The target is tRNA threonylcarbamoyladenosine biosynthesis protein TsaE from Betaproteobacteria.

Target sequence: MIESIQTADDNGARLQAHLPDEAATVALGGALAGVLAPGLQIWLQGNLGTGKTTLTRGLLRALGHEGKVKSPTYTLIEPYVVSSLNLYHFDFYRFTSPDEYLDAGLDEYFAGEGVCIVEWPDKASPHLPSPDVEIVLQAGESGRDVAISANTEAGRTCVIGLVKALRGADPAPGTT

Starting minibinder: QRPSEEARELPRDKVAEMYRQNAGKPLAQIAKDFADYFYEDYGEPLSPEDTAMMEALLRELAQ

Predicted structure:
Amino acid sequence: MIESIQTADDNGARLQAHLPDEAATVALGGALAGVLAPGLQIWLQGNLGTGKTTLTRGLLRALGHEGKVKSPTYTLIEPYVVSSLNLYHFDFYRFTSPDEYLDAGLDEYFAGEGVCIVEWPDKASPHLPSPDVEIVLQAGESGRDVAISANTEAGRTCVIGLVKALRGADPAPGTT
Amino acid sequence: QRPSEEARELPRDKVAEMYRQNAGKPLAQIAKDFADYFYEDYGEPLSPEDTAMMEALLRELAQ
Repeated sequence: MIESIQTADDNGARLQAHLPDEAATVALGGALAGVLAPGLQIWLQGNLGTGKTTLTRGLLRALGHEGKVKSPTYTLIEPYVVSSLNLYHFDFYRFTSPDEYLDAGLDEYFAGEGVCIVEWPDKASPHLPSPDVEIVLQAGESGRDVAISANTEAGRTCVIGLVKALRGADPAPGTT
Repeated sequence: QRPSEEARELPRDKVAEMYRQNAGKPLAQIAKDFADYFYEDYGEPLSPEDTAMMEALLRELAQ
């Protein structure tokens, strides 16, 4: 499923892994769902087709959402109420200027207690606040490679919990 | 006068971007990757017409 799990940070705040197929990307999303907290801000970096929306779908399914999950490329934002969380899925691909972030009044979403999942965050730089967690998806020779890093204490808690979920309760020393 | 629905138009700018980010790969692979991406984003498969248009655009970009 998810392969080659490695951590490369003093505090366990960074994770690298290989995703051999779509099911692995969905499973990563599901594991991430289990470690969310209110107000967590997540950037999804990666080119078209690297699995950003697939990861988001896996996350929302694990939180109990049963409807379609599409990237809100033209609508900018898709809200979800899942379990006890408000979650907002953003896609800034169509921005022609970062000022569109301000013009759309989006800063209240990033200042609130909703979970924000942002595709194409660089399109809103520098107005978009830095995330708690940054996820980078890249095409490999096969499948996808993922790198996850934390920028805040809330992000560190999330990434540490994610590593534990992916490795089980007690990862063996030789599994890195 | 009604604007085109999002699902009714091939997003040609995204086809071009997919080509650019995957330059050097076989065109058949890029076409498959775009079709998969389109299904992921739009929740429905490319029509046969849009598939043909996407493939033609990839060939043009590769010239």

All structures and binding outcomes described here are computed predictions, not measurements.

## Mutant 1

What happens when the starting binder takes E17P in helix 1, with D41K and Y42R in helix 2?

Prediction: The mutant is predicted to bind worse, and the starting design remains the incumbent, the best so far. Neither can be placed reliably on the target, so there are no contacts to compare. Proline tends to disrupt helices, but its effect cannot be separated from the two new positive charges.

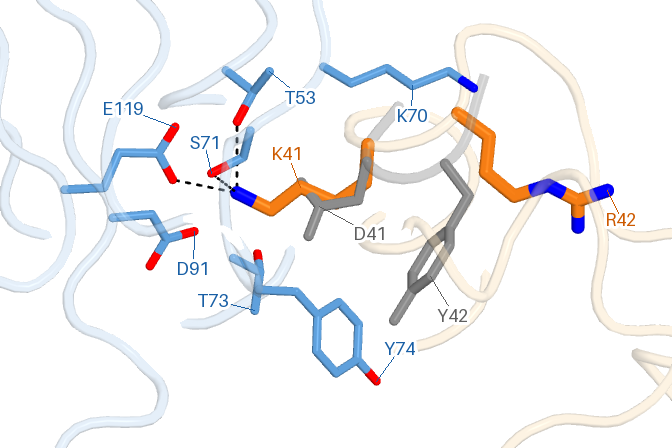
D41K and Y42R near target T53, K70, S71 and T73, with old side chains in gray, new ones in orange and target residues in blue. Throughout, dashed lines are the polar contacts of just the one model drawn; the description keeps to bonds found in a majority of the models.

## Mutant 2

How does the binder fare with E6L and Q21E in helix 1, plus L27E in helix 2?

Prediction: Predicted affinity falls, and the swaps are dropped. Together they move a leucine and add net negative charge. The binding mode is uncertain before and after, so no contact explains the decline.

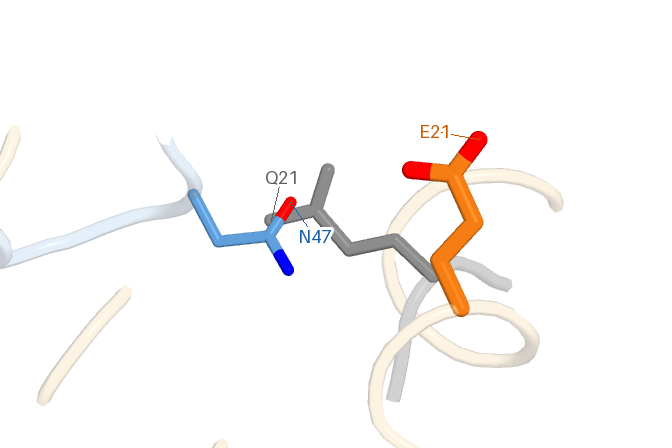
Q21E beside target N47, with the old binder laid onto the new pose.

## Mutant 3

What is the effect of combining K14E in helix 1 with D41E and Y42G in helix 2?

Prediction: The combination is predicted to be deleterious, and the incumbent stays. No dependable pose emerges. Reversing a charge or putting flexible glycine into a helix could each be costly, but neither is tested alone.

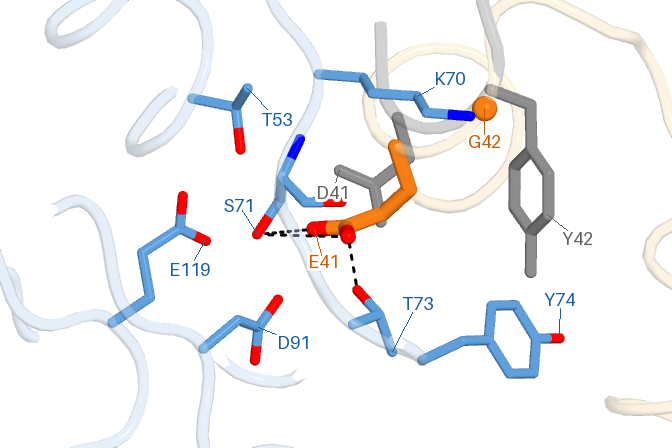
D41E and Y42G with target residues including T53, K70, S71 and T73.

## Mutant 4

Does K14L, alone in helix 1, help or hurt?

Prediction: This mutant is inferior by the score and is set aside. Leucine replaces a long, positively charged side chain with a branched hydrocarbon. The amino group may matter, though the docking is too uncertain to identify a partner for it.

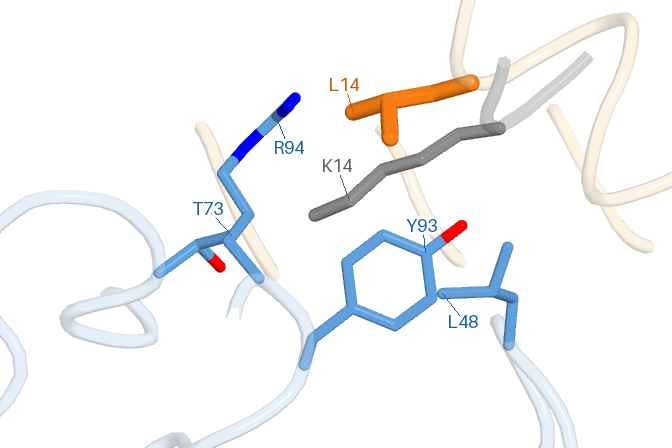
K14L with target L48, T73, Y93 and R94.

## Mutant 5

What comes of shortening an acidic side chain in a binder loop with E44D?

Prediction: The swap is predicted to be neutral. The incumbent has no settled pose, whereas the mutant's D44 forms a salt bridge with target K68. The charges are complementary, but that pairing brings no clear advantage here, and the swap is not kept.

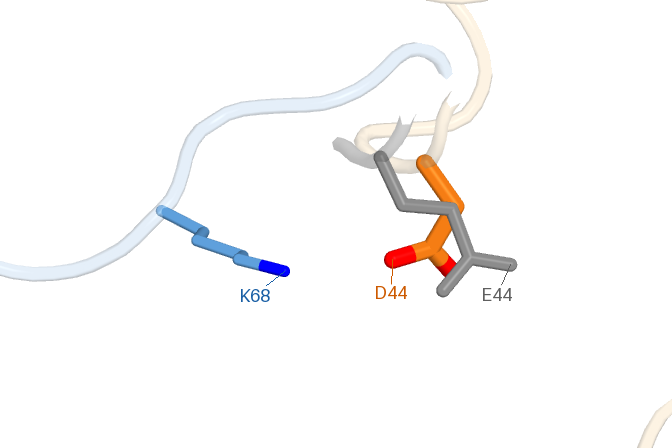
E44D beside target K68.

## Mutant 6

How do E6R and D13E in helix 1 perform alongside D41T in helix 2?

Prediction: Predicted affinity is lower, so the starting design stays. The binder loses two acidic groups and gains a basic one. With neither design reliably docked, the loss cannot be traced to a particular swap or contact.

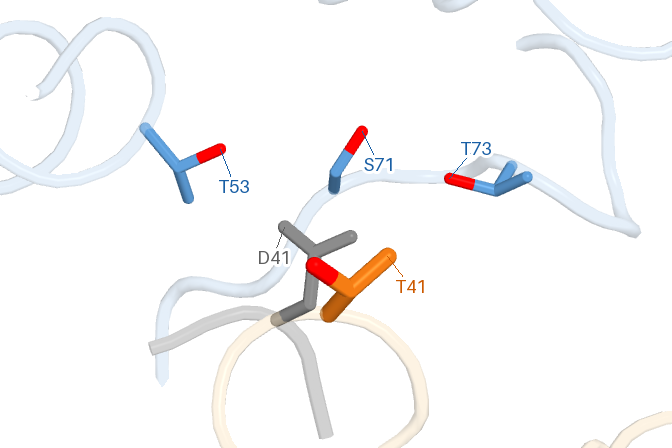
D41T with target T53, S71 and T73.

## Mutant 7

What follows from K14L and E17H in helix 1, together with E40D in helix 2?

Prediction: Predicted affinity is about the same, and the incumbent is retained. The pose is still unresolved. Since K14L alone is unfavorable, one or both of its companions may compensate for it, but no contacts show how.

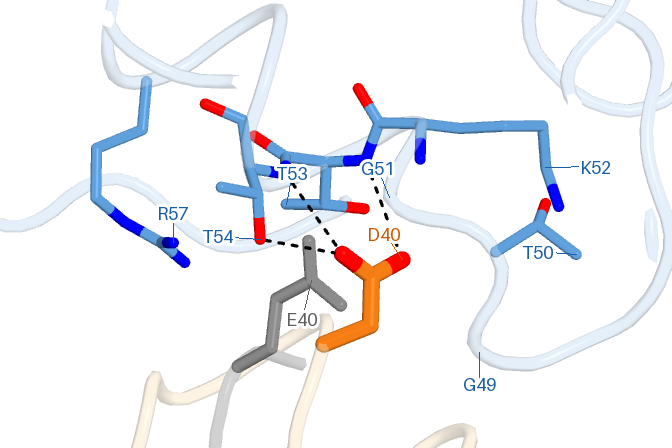
E40D with target residues including G49, K52, T53, T54 and R57.

## Mutant 8

What does trading an acid for an amide, D41Q, do in helix 2?

Prediction: The mutant is predicted to bind worse and is discarded. Again, no trustworthy contacts are available. Every mutant that replaces D41 has lost ground, and this single swap suggests that aspartate's charge, short reach or both are useful.

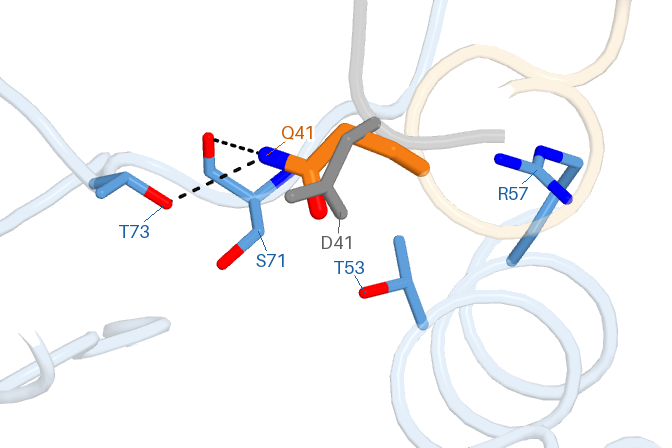
D41Q with target T53, R57, S71 and T73.

## Mutant 9

How does the binder respond to M18S in helix 1?

Prediction: M18S is predicted to be deleterious, so methionine stays. Serine offers much less nonpolar surface and is less favorable in a helix. Either could matter, but the uncertain poses cannot distinguish them.

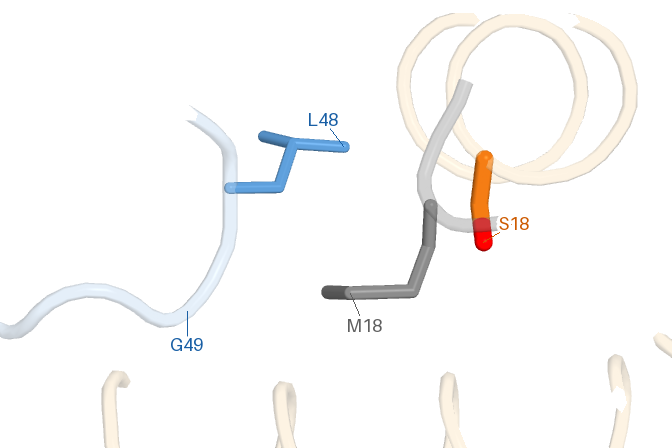
M18S with target L48 and G49.

## Mutant 10

What happens when K14R exchanges one basic residue for another in helix 1?

Prediction: Predicted affinity falls, and lysine is retained. There is no reliable interface to inspect. Because arginine preserves the charge, the result suggests that the size or hydrogen-bonding geometry of the side chain also counts.

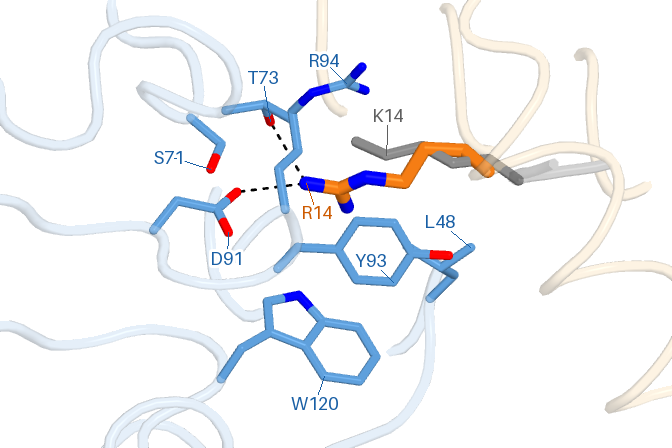
K14R with target residues including L48, T73, D91 and Y93.

## Mutant 11

How does a long, charged side chain fare in helix 1, with M18R?

Prediction: The mutant is inferior by the score, leaving the incumbent in place. Its position on the target remains doubtful. Both small, polar serine and long, charged arginine fall short here, which points to a preference for methionine's nonpolar character.

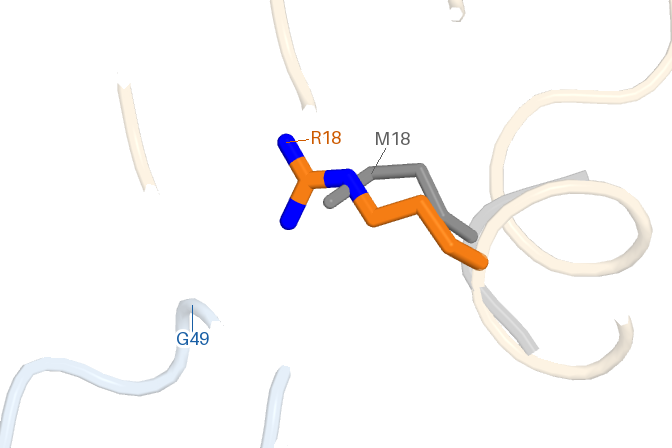
M18R beside target G49, with the old binder laid onto the new pose.

## Mutant 12

What does E17H in helix 1 do by itself?

Prediction: The mutant is predicted to bind better and becomes the incumbent. Where the E17 design has no well-defined pose, H17 hydrogen-bonds to target N47 and Y93 and rests against target L48, Y93 and W120.

These target loop residues offer both polar groups and nonpolar surface. Histidine probably suits them because its flat ring can pack while its nitrogens form hydrogen bonds, without the cost of burying glutamate's charge.

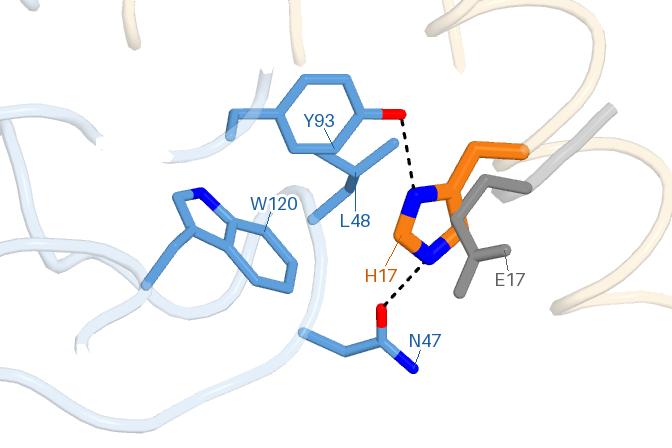
E17H with target N47, L48, Y93 and W120.

## Mutant 13

What is the result of P3I in the binder's opening loop, with A7L and H17N in helix 1?

Prediction: Predicted affinity falls sharply, and the E17H incumbent stays. Neither P3 nor A7 has a consistent target contact, while H17 engages target N47, L48, Y93 and W120. The mutant no longer docks reliably. Loss of the histidine ring is a plausible cause, although the other swaps may contribute.

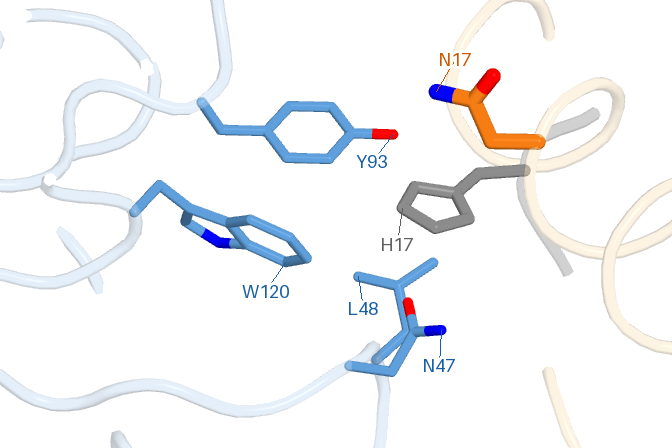
H17N with target N47, L48, Y93 and W120, with the mutant laid onto the earlier design's pose.

## Mutant 14

How does K14L behave when added to the E17H incumbent?

Prediction: It is predicted to be strongly deleterious and is rejected. In the incumbent, K14 lies against target L48 and Y93 and hydrogen-bonds to target T73. With leucine, the defined pose disappears. Lysine seems to do two jobs, packing with its hydrocarbon stem and bonding with its tip, and leucine cannot do the second.

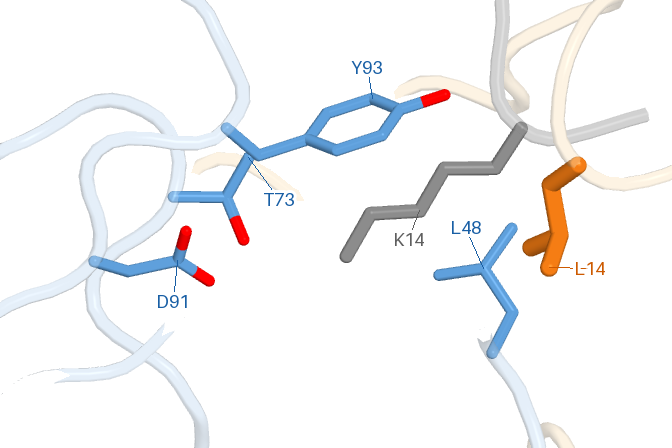
K14L with target L48, T73, D91 and Y93.

## Mutant 15

What happens with P11L in helix 1, Y42F in helix 2 and E44D in the following loop?

Prediction: Predicted affinity is much higher, and all three swaps join E17H in the new incumbent. P11 only grazes target Y74 and R94, and L11 has no persistent target contact. Y42 brushes target K70, whereas F42 packs against target T73. The marginal contact of E44 with target K68 becomes a salt bridge from D44.

Elsewhere, binder E6 gains a hydrogen bond to target Y74 and binder L10 gains packing against target T73 and Y93, while binder D13 loses its salt bridge to target R94. Removing proline may let helix 1 settle differently, and removing tyrosine's hydroxyl may favor nonpolar packing. No single swap can take the credit, and E44D alone is neutral in the starting design.

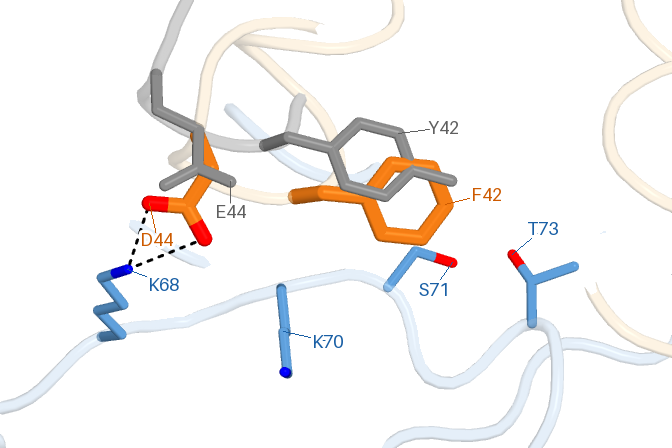
Y42F and E44D with target K68, K70, S71 and T73.

## Mutant 16

How does the incumbent respond to K14L, E40D and M54R, one swap in each helix?

Prediction: The mutant is predicted to bind far worse and is dropped. Beforehand, K14 hydrogen-bonds to target T73 and packs against T73 and Y93. E40 has a backbone hydrogen bond with target R57 but sits near the like charge of target E22, and M54 makes no lasting target contact. Afterward, no reliable pose remains. K14L is the leading suspect given its earlier results, though it is not isolated here.

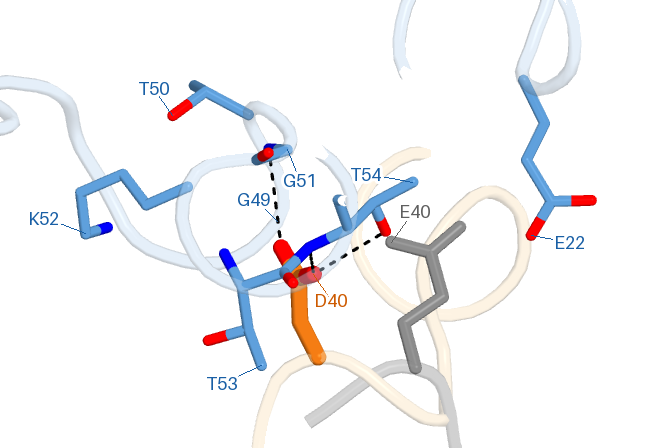
E40D with target residues including E22, K52, T53 and T54.

## Mutant 17

What is the effect of M53L, a change between nonpolar residues in helix 3?

Prediction: Predicted affinity is much lower, so M53 stays. Neither side chain contacts the target consistently, and local contacts do not explain the result. Elsewhere, binder E6 loses its hydrogen bond to target Y74, binder K14 its packing against target T73, and binder D41 its packing against target S71. Branched leucine may alter how the binder's helices fit together and so disturb the interface indirectly.

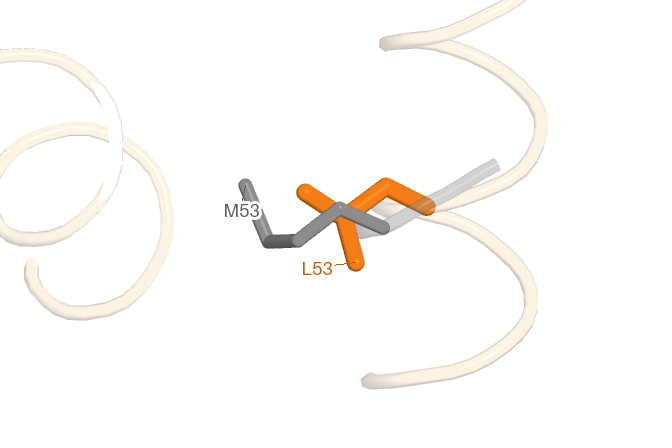
M53L, with no target residue close enough to be drawn.

## Mutant 18

What does introducing an acid into helix 1 with L10E do?

Prediction: The mutant is far inferior by the score, and leucine is kept. L10 nestles against target T73, Y93 and R94, but the E10 design cannot be placed with confidence. Despite the nearby arginine, this patch appears to favor nonpolar packing, perhaps because glutamate would have to shed water to fit.

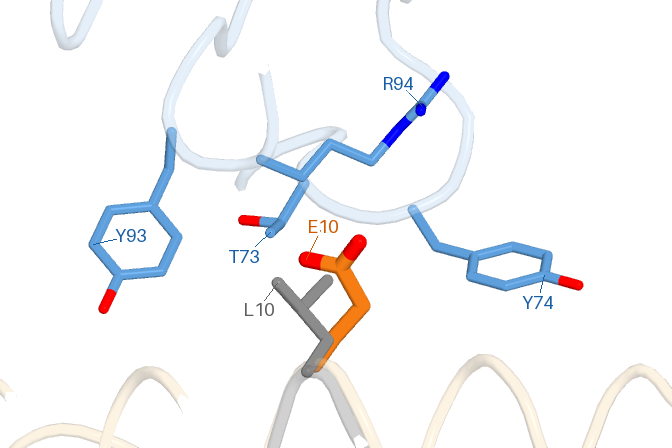
L10E with target T73, Y74, Y93 and R94.

## Mutant 19

What does introducing an acid into helix 2 with Y39E do?

Prediction: Predicted affinity is essentially unchanged, and the incumbent stays. Neither Y39 nor E39 engages the target steadily, which may explain the tolerance. Binder L10 loses its packing against target Y93, without a clear overall cost.

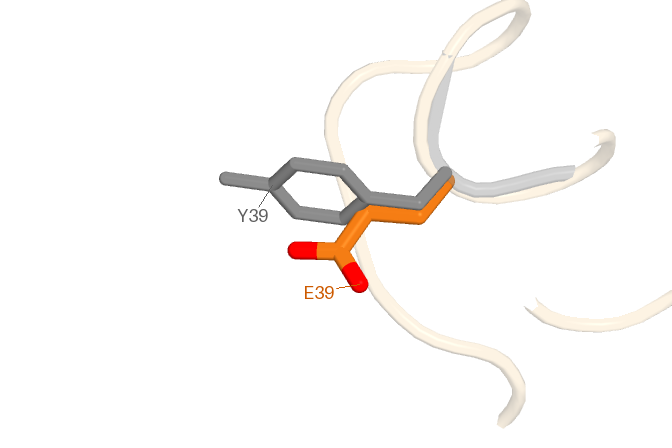
Y39E, with no target residue near enough to be shown.

## What the predictions favor

The best design overall is mutant 15, which carries P11L, E17H, Y42F and E44D. It is predicted to bind far better than the starting design, and its interface is modelled with confidence.

Final sequence: QRPSEEARELLRDKVAHMYRQNAGKPLAQIAKDFADYFYEDFGDPLSPEDTAMMEALLRELAQ

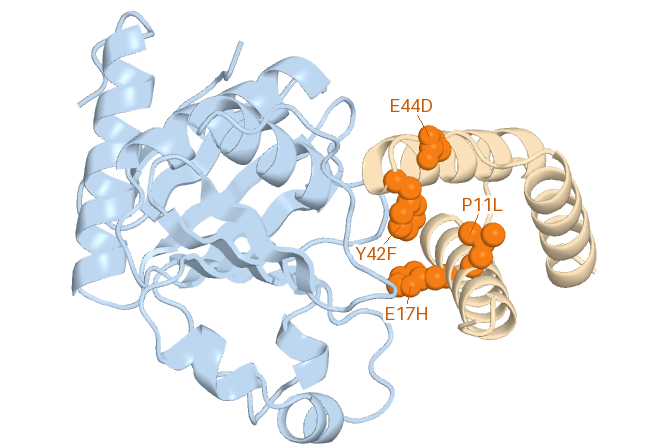
The whole final complex, with the target in pale blue, the binder in pale orange and side chains that differ from the start as orange spheres.

The predictions favor a helix 1 that meets the target's loops with both packing and hydrogen bonds. The best-supported choices are nonpolar leucine at binder position 10, against target T73, Y93 and R94; lysine at 14, bonding to target T73; and histidine at 17, among target N47, L48, Y93 and W120. Nonpolar methionine is favored at 18, against target L48. Binder E6, D13 and Q21 add hydrogen bonds to target Y74, Y93 and N47, respectively, though none is tested alone.

In helix 2, aspartate is favored at 41, where it hydrogen-bonds to target T53 and pairs backbone to backbone with target S71, despite the nearby charge of target E119. Binder Y37 covers target L48 and G49. A phenyl ring at 42 against target T73 and a short acid at loop position 44 facing target K68 are favored as a set with L11.

The predictions argue against glutamate at binder positions 10 and 17, leucine or arginine at 14, serine or arginine at 18, and replacing D41. A position without target contacts is not automatically free to change: Y39E is tolerated, but the conservative M53L sharply lowers predicted affinity.